Interviewer: Which surface of the target, thioredoxin H-type 5 from Andropogoneae, does this nanobody cover? Here are the sequences.

Target: MSLTTQVFGPPGYRRWWIYYIVNDTDQLSKALNRHDHLVVFMFSAEWNEPCKAMKKPFRDMARARKMQAVFCLVDIDKLKDAVAQQFQVEALPTFVLYKNGIQKERVVGAKVDDLRAAIDRNI

Starting nanobody: QVQLVESGGGVVQPGRSLRLSCAASGFTLPNYEMGWYRQAPGKQRELVASIIELLDLTNYADSVKGRFTISRDNSKNTMYLQMNSLKPEDTAVYYCAKLVARGRRISNYWGQGTQVTVSS

Predicted starting complex, target first:
Amino acid sequence: MSLTTQVFGPPGYRRWWIYYIVNDTDQLSKALNRHDHLVVFMFSAEWNEPCKAMKKPFRDMARARKMQAVFCLVDIDKLKDAVAQQFQVEALPTFVLYKNGIQKERVVGAKVDDLRAAIDRNI
Amino acid sequence: QVQLVESGGGVVQPGRSLRLSCAASGFTLPNYEMGWYRQAPGKQRELVASIIELLDLTNYADSVKGRFTISRDNSKNTMYLQMNSLKPEDTAVYYCAKLVARGRRISNYWGQGTQVTVSS
């Protein structure tokens, strides 16, 4: 298969083409620097049942909006407590939306329709 | 109790500089996303600059990039905005804010503001 002159993206990112997994502050900063896109953080934990329930809707939203938004799954257990404080994550899941480095909206809880509306409002 | 107090505003000629201060009490300033907003008469409040210290990340409105610098002195729990090369369109009330979105609201914590007027 020949590639067109518009081949983009780095090699080795195929497993993240739907969303990114963020495990440290360097990855968090990289996501926030995607200034031309809406950045959607899902602060989550693997043991949390509402977070598990939100993974499919989150993935589906990410797939549908891959050209307009960057979706990031943030595992709170792998980050330091300072990160949770900085983003004021007090319940799981918590979704925080950024655009152009500016915090835009926050959705607390597994609220699929609220999250979809917040995303579509800020794309 | 959270309190933010802005100071350092004034009347200056175009091309001059001012430094605004935001003294914070009731919380440890570097633990939160912080920002400077401004509001000109008849306009909506707009972001000027923001900082996330944990990430060493600053952001600026396009209209002020290269002219304004956000900073802080954590020993004084104080945030600053250095404003160079001031223009008449920078005339506004400037507010510091603790940035926490709740739904569509950008912050519940604002100072009273400080007036900056740039005119000849």
């Amino acid at each position: 298969m020949s590639l067109t002159t518009q081949v983009f993206g780095p090699p080795g990112y195929r497993r993240w083409w739907i969303y990114y997994i963020v495990n440290d502050t360097d990855q968090l900063s990289k996501a926030l620097n995607r200034h031309d896109h809406l950045v959607v953080f899902m602060f989550s934990a693997e043991w949390n049942e509402p977070c598990k329930a939100m993974k499919k809707p989150f993935r589906d939203m990410a797939r549908a909006r891959k050209m307009q938004a960057v979706f990031c799954l943030v595992d709170i257990d792998k980050l330091k407590d300072a990160v949770a404080q900085q983003f004021q994550v007090e319940a799981l899941p918590t979704f925080v939306l950024y655009k152009n480095g500016i915090q835009k909206e926050r959705v607390v809880g597994a609220k699929v329709d609220d999250l979809r509306a917040a995303i579509d409002r800020n794309i | 109790q959270v309190q933010l107090v802005e100071s350092g505003g004034g009347v200056v000629q175009p091309g001059r500089s001012l430094r605004l201060s935001c003294a914070a009490s009731g919380f440890t300033l570097p633990n939160y996303e912080m920002g400077w907003y401004r509001q000109a008469p008849g306009k909506q409040r707009e972001l000027v600059a923001s900082i996330i210290e944990l990430l060493d990340l600053t952001n600026y409105a396009d209209s002020v990039k290269g002219r304004f610098t956000i900073s802080r002195d954590n020993s004084k729990n104080t945030m600053y905005l250095q404003m160079n090369s001031l223009k008449p369109e920078d005339t506004a009330v400037y507010y510091c804010a603790k940035l926490v979105a709740r739904g569509r609201r950008i912050s519940n914590y604002w100072g009273q503001g400080t007036q900056v007027t740039v005119s000849s």

Designer: It covers two helical stretches, around L28 and Q86, and the neighbouring strands and loops from Y98 to V108. Numbering is sequential along each chain, with no antibody scheme. All structures and outcomes here are computed predictions, and real binding may differ.

Interviewer: What does P30S/L55V do to the nanobody?

Designer: These positions lie in CDR1 and CDR2, and their original contacts are unclear because the starting design has no reliable pose. The variant comes out ahead in the prediction and becomes the parent, the design that further mutations build on. S30 only grazes target Q86, while V55 rests against target T25, L28 and S29, with a backbone hydrogen bond to S29. This pair alone cannot show which mutation matters.

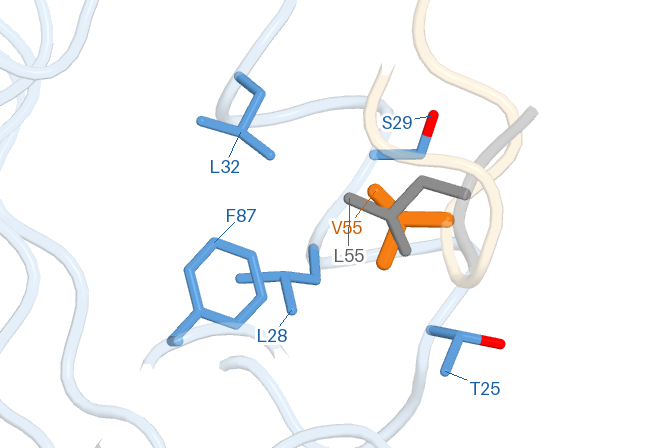
L55V near target T25, L28, S29 and F87, with the old side chain gray, the new one orange and target residues blue. The close-ups each come from a single predicted structure, whose polar contacts are dashed; only those that persist from model to model count as bonds in the text.

Interviewer: And V55L, keeping S30?

Designer: That replaces the valine lying against the target's T25 to S29 stretch. Predicted binding is far weaker, with no dependable pose. So S30 is not enough by itself, and the short, branched valine probably fits this helix better than the longer leucine.

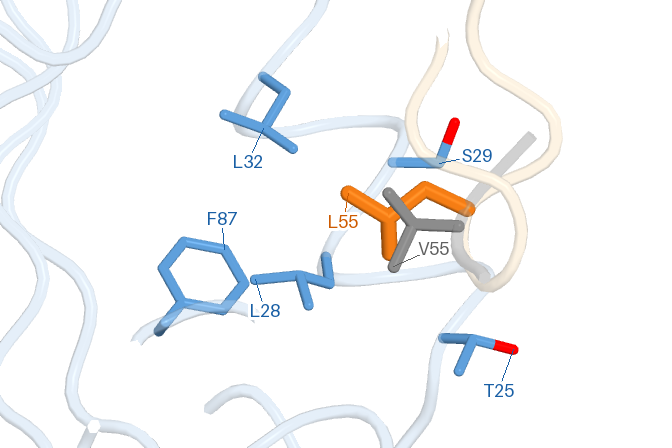
V55L beside target T25, L28, S29 and F87.

Interviewer: What about L57I/N59T?

Designer: In CDR2, L57 touches target L32, and N59 hydrogen-bonds to the backbone of target N100. The design falls far behind the parent in the prediction and cannot be placed reliably. Branching near the backbone at 57 or a shorter reach at 59 could be responsible.

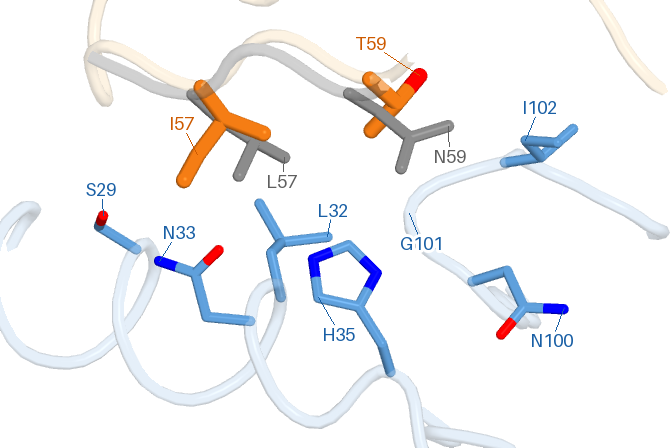
L57I/N59T with target L32, H35, N100 and G101.

Interviewer: How does V100H/A101Y fare in CDR3?

Designer: V100 hardly reaches target Q88, whereas A101 makes a backbone hydrogen bond to Q88 and nestles against it and target R106. The pair is expected to reduce affinity sharply. No clear pose remains, perhaps because tyrosine crowds the alanine's space, though the histidine may contribute.

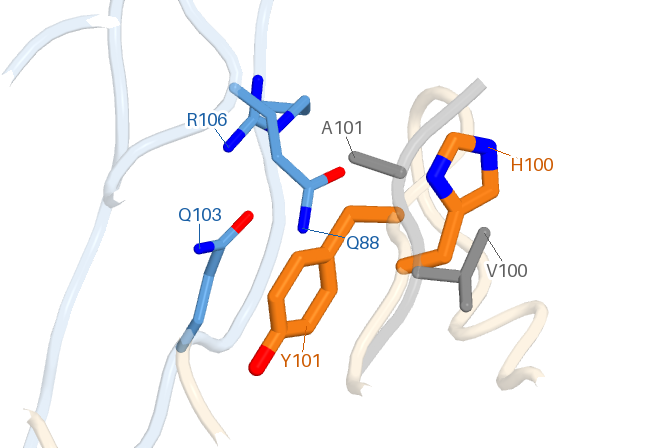
V100H/A101Y near target Q88, Q103 and R106.

Interviewer: What happens with E33V?

Designer: E33, in CDR1, hydrogen-bonds to target Y98. With valine, predicted binding is much weaker and the pose is uncertain. Valine's side chain cannot accept a hydrogen bond, which suggests that this polar contact helps anchor the nanobody.

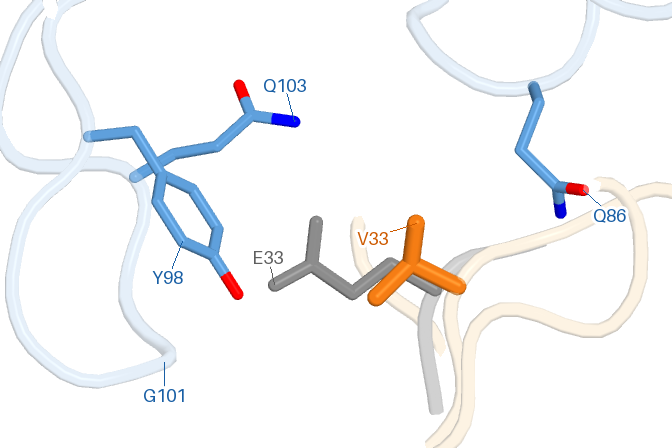
E33V with target Q86, Y98 and Q103.

Interviewer: And N31Y/E33S?

Designer: This changes the same partner of target Y98, along with binder N31, which has a backbone hydrogen bond to target Q86. It comes out far behind in the prediction, without a settled pose. Serine may be too short to replace glutamate, but its effect is mixed with the tyrosine's.

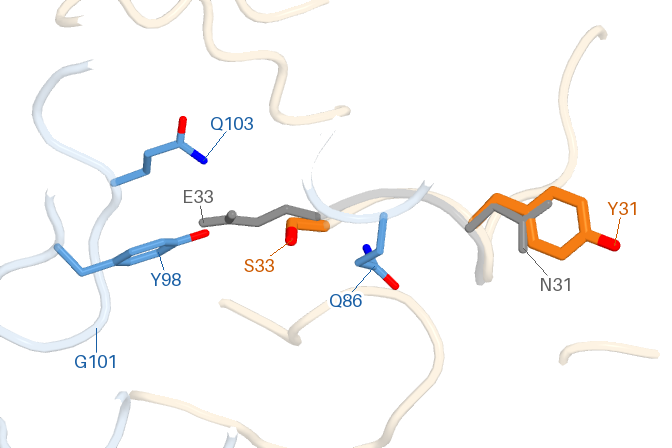
N31Y/E33S laid onto the parent's pose, near target Q86, Y98 and Q103.

Interviewer: What does G103W do?

Designer: G103, in CDR3, forms a backbone hydrogen bond with target R106. Tryptophan is expected to reduce affinity greatly, and leaves no trustworthy pose. The loop may need glycine's flexibility or lack room for a large ring.

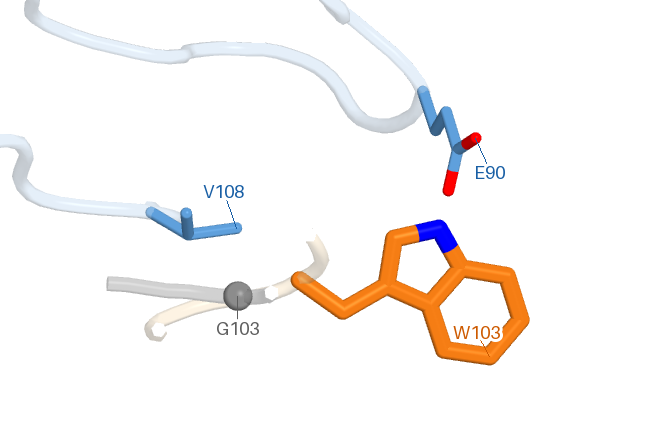
G103W laid onto the parent's pose, with target E90 and V108.

Interviewer: How about Y32S?

Designer: Y32, in CDR1, makes a backbone hydrogen bond to target Q86. Predicted binding is weaker, though a pose survives. S32 only brushes Q86, binder N31 loses its backbone bond to that residue, and binder N59 switches its hydrogen bond from target N100 to H35. The ring plausibly holds CDR1 in position, with effects across the interface.

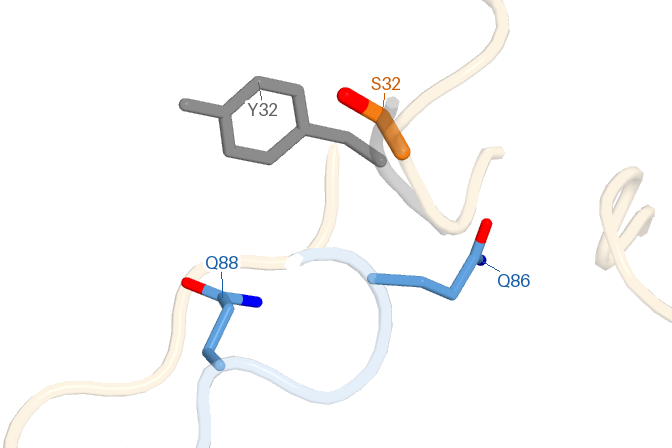
Y32S beside target Q86 and Q88.

Interviewer: And L54Y?

Designer: L54, in CDR2, lies against target A82 and Q86. The prediction puts this design far behind the parent, with no reliable placement. That helical surface probably accommodates leucine more easily than a long, rigid ring.

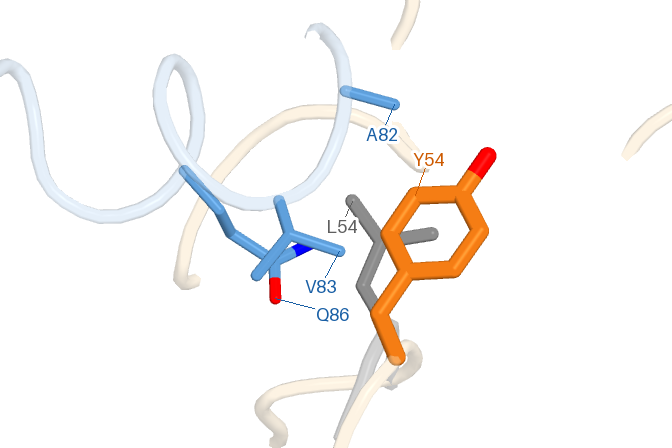
L54Y with target A82, V83 and Q86.

Interviewer: What comes of R104N?

Designer: R104, in CDR3, only skims target R106 and V108. Predicted binding is stronger, and this becomes the parent. N104 settles against R106 and hydrogen-bonds to the backbone of V108, although binder G103 loses its backbone bond to R106. A short, neutral amide may fit better while avoiding repulsion between arginines.

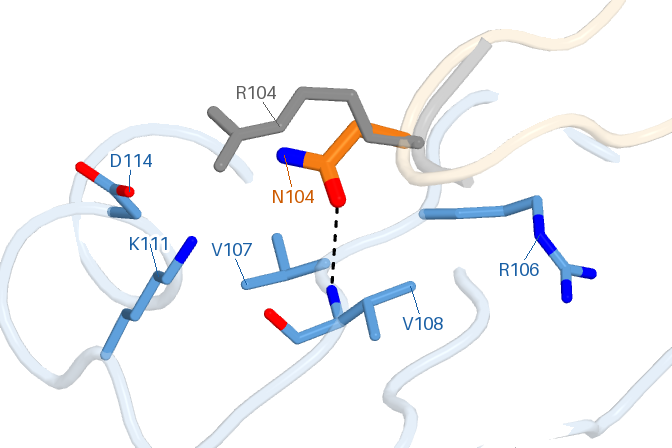
R104N near target R106, V107, V108 and K111.

Interviewer: What about L57F?

Designer: Binder L57 contacts target L32. Phenylalanine is expected to enhance affinity greatly, and is carried forward. Its ring reaches target L32, N33, H35 and G101, probably filling space that leucine leaves open. Elsewhere, binder S30 gains a backbone hydrogen bond to target Q86, and binder E33 and I52 gain contact with target Y98 and F87, respectively. In exchange, binder N31 loses its contact with target Q85 and its bond to Q86, and binder L54 leaves target T25.

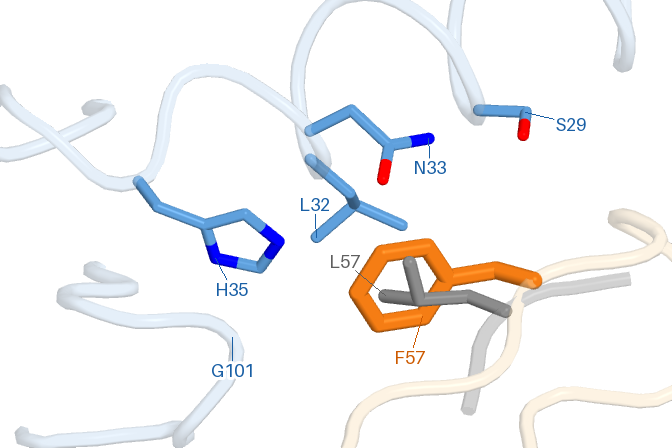
L57F among target L32, N33, H35 and G101.

Interviewer: And E33S by itself?

Designer: In this parent, E33 leans on target Y98 and hydrogen-bonds to both it and target Q103. Predicted binding is far weaker with serine, and the pose is unresolved. Together with E33V, this suggests that the position needs both reach and hydrogen bonding.

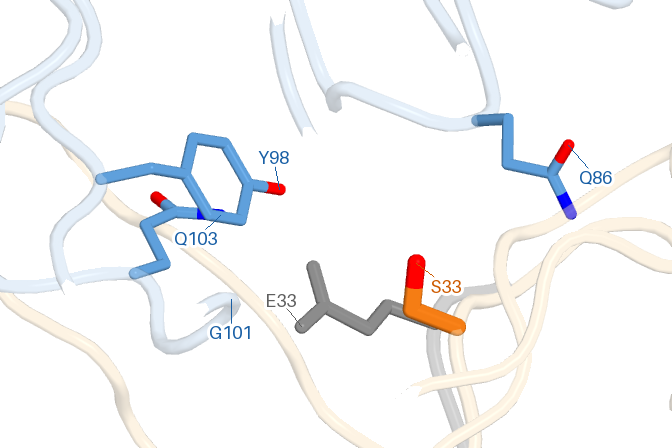
E33S laid onto the parent's pose, near target Y98 and Q103.

Interviewer: How does Y32H/N59T compare?

Designer: Binder Y32 touches target Q88 and has its backbone bond to Q86, while binder N59 touches target G101 and bonds to the N100 backbone. The design comes out behind in the prediction. H32 keeps the Q86 bond without the Q88 contact, T59 keeps G101 without the N100 bond, and binder N104 loses contact with target V107. Either smaller side chain could account for the decline.

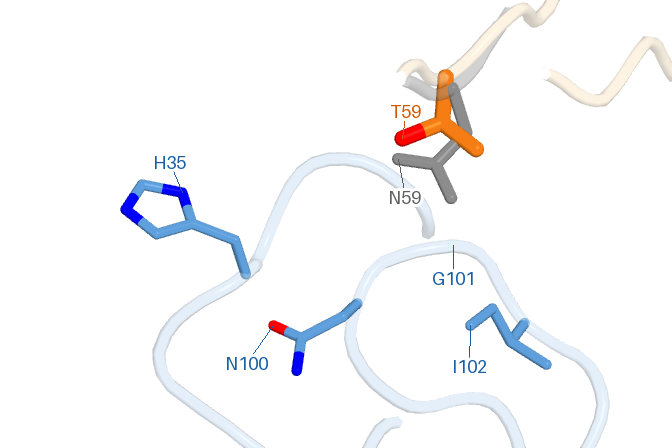
N59T with target H35, N100, G101 and I102.

Interviewer: What does S50G/F57Y do?

Designer: In CDR2, S50 has only glancing contact with target G101, while F57 spans target L32, N33, H35 and G101. A large drop in affinity is expected, and no convincing pose emerges. The added hydroxyl may be hard to accommodate, or glycine may loosen CDR2; the two cannot be separated here.

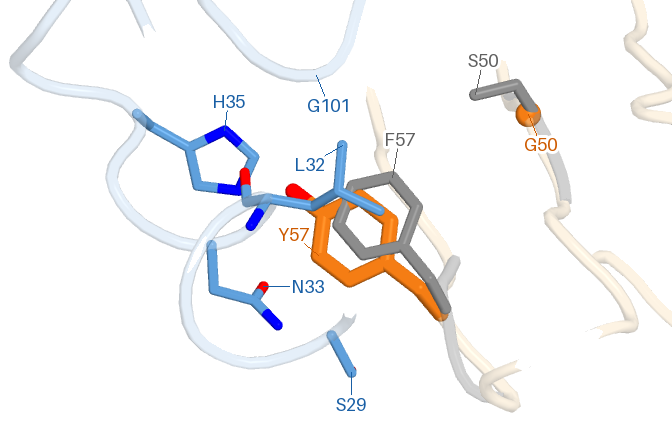
S50G/F57Y laid onto the parent's pose, near target L32, N33, H35 and G101.

Interviewer: And F57Q?

Designer: This swaps the ring covering that same target patch for a flexible amide. It lands far behind in the prediction, with no dependable pose. Glutamine presumably lacks the nonpolar surface that leucine supplies in part and phenylalanine more fully.

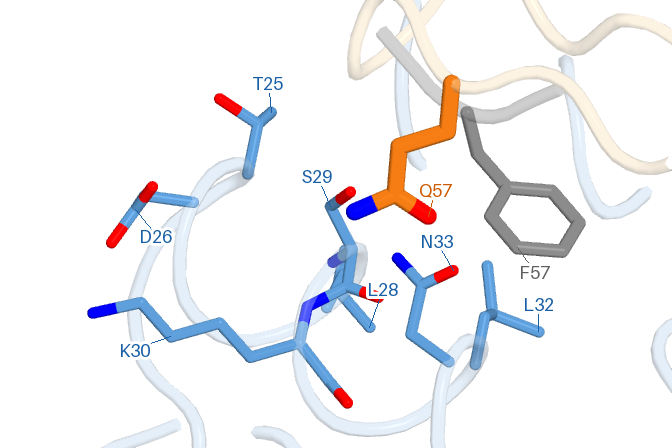
F57Q laid onto the parent's pose, with target L28, S29, L32 and N33.

Interviewer: What about V55M/N59E?

Designer: Binder V55 sits against target L28, S29 and F87, and binder N59 engages target N100 and G101. Predicted binding is much weaker, and the placement is uncertain. Methionine may be too long, as leucine seems to be, and glutamate cannot donate a hydrogen bond as asparagine can. Neither mutation is isolated here.

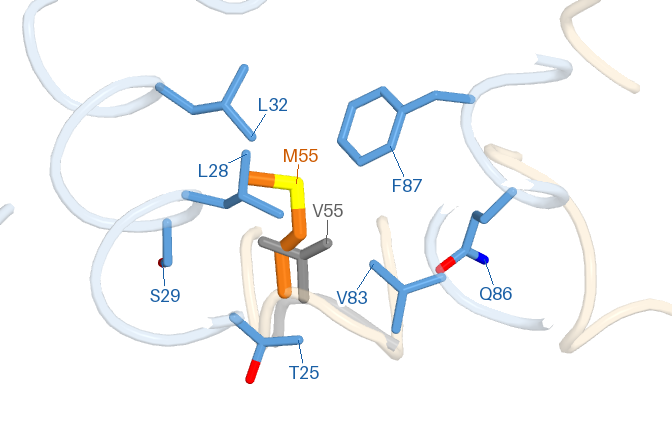
V55M laid onto the parent's pose, near target L28, S29 and F87.

Interviewer: Which design ranks highest overall?

Designer: The one carrying P30S/L55V/L57F/R104N. Its predicted binding is far stronger than the starting design's, and its interface is modelled with confidence.

Its sequence: QVQLVESGGGVVQPGRSLRLSCAASGFTLSNYEMGWYRQAPGKQRELVASIIELVDFTNYADSVKGRFTISRDNSKNTMYLQMNSLKPEDTAVYYCAKLVARGNRISNYWGQGTQVTVSS

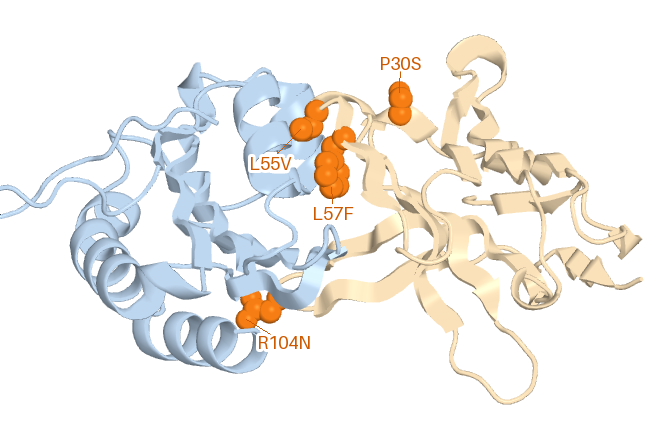
The whole final complex, with the target pale blue, the binder pale orange and side chains that differ from the start as orange spheres.

Interviewer: So what does this target want from a binder?

Designer: The predictions favor closely sized nonpolar side chains in CDR2: leucine at 54 against target A82, V83 and Q86, valine at 55 against L28, S29 and F87, and phenylalanine at 57 between L32 and G101. In CDR1, they favor glutamate at 33 to reach target Y98 and Q103, and tyrosine at 32 beside Q86 and Q88. Along the target strand carrying R106 and V108, they prefer glycine at binder position 103 and asparagine at 104. Binder N59 and A101 also look worth keeping, though that evidence comes only from paired mutations.

They argue against bulky rings at binder positions 54 and 103, a longer side chain at 55, a polar amide at 57, and short replacements at 32 and 33.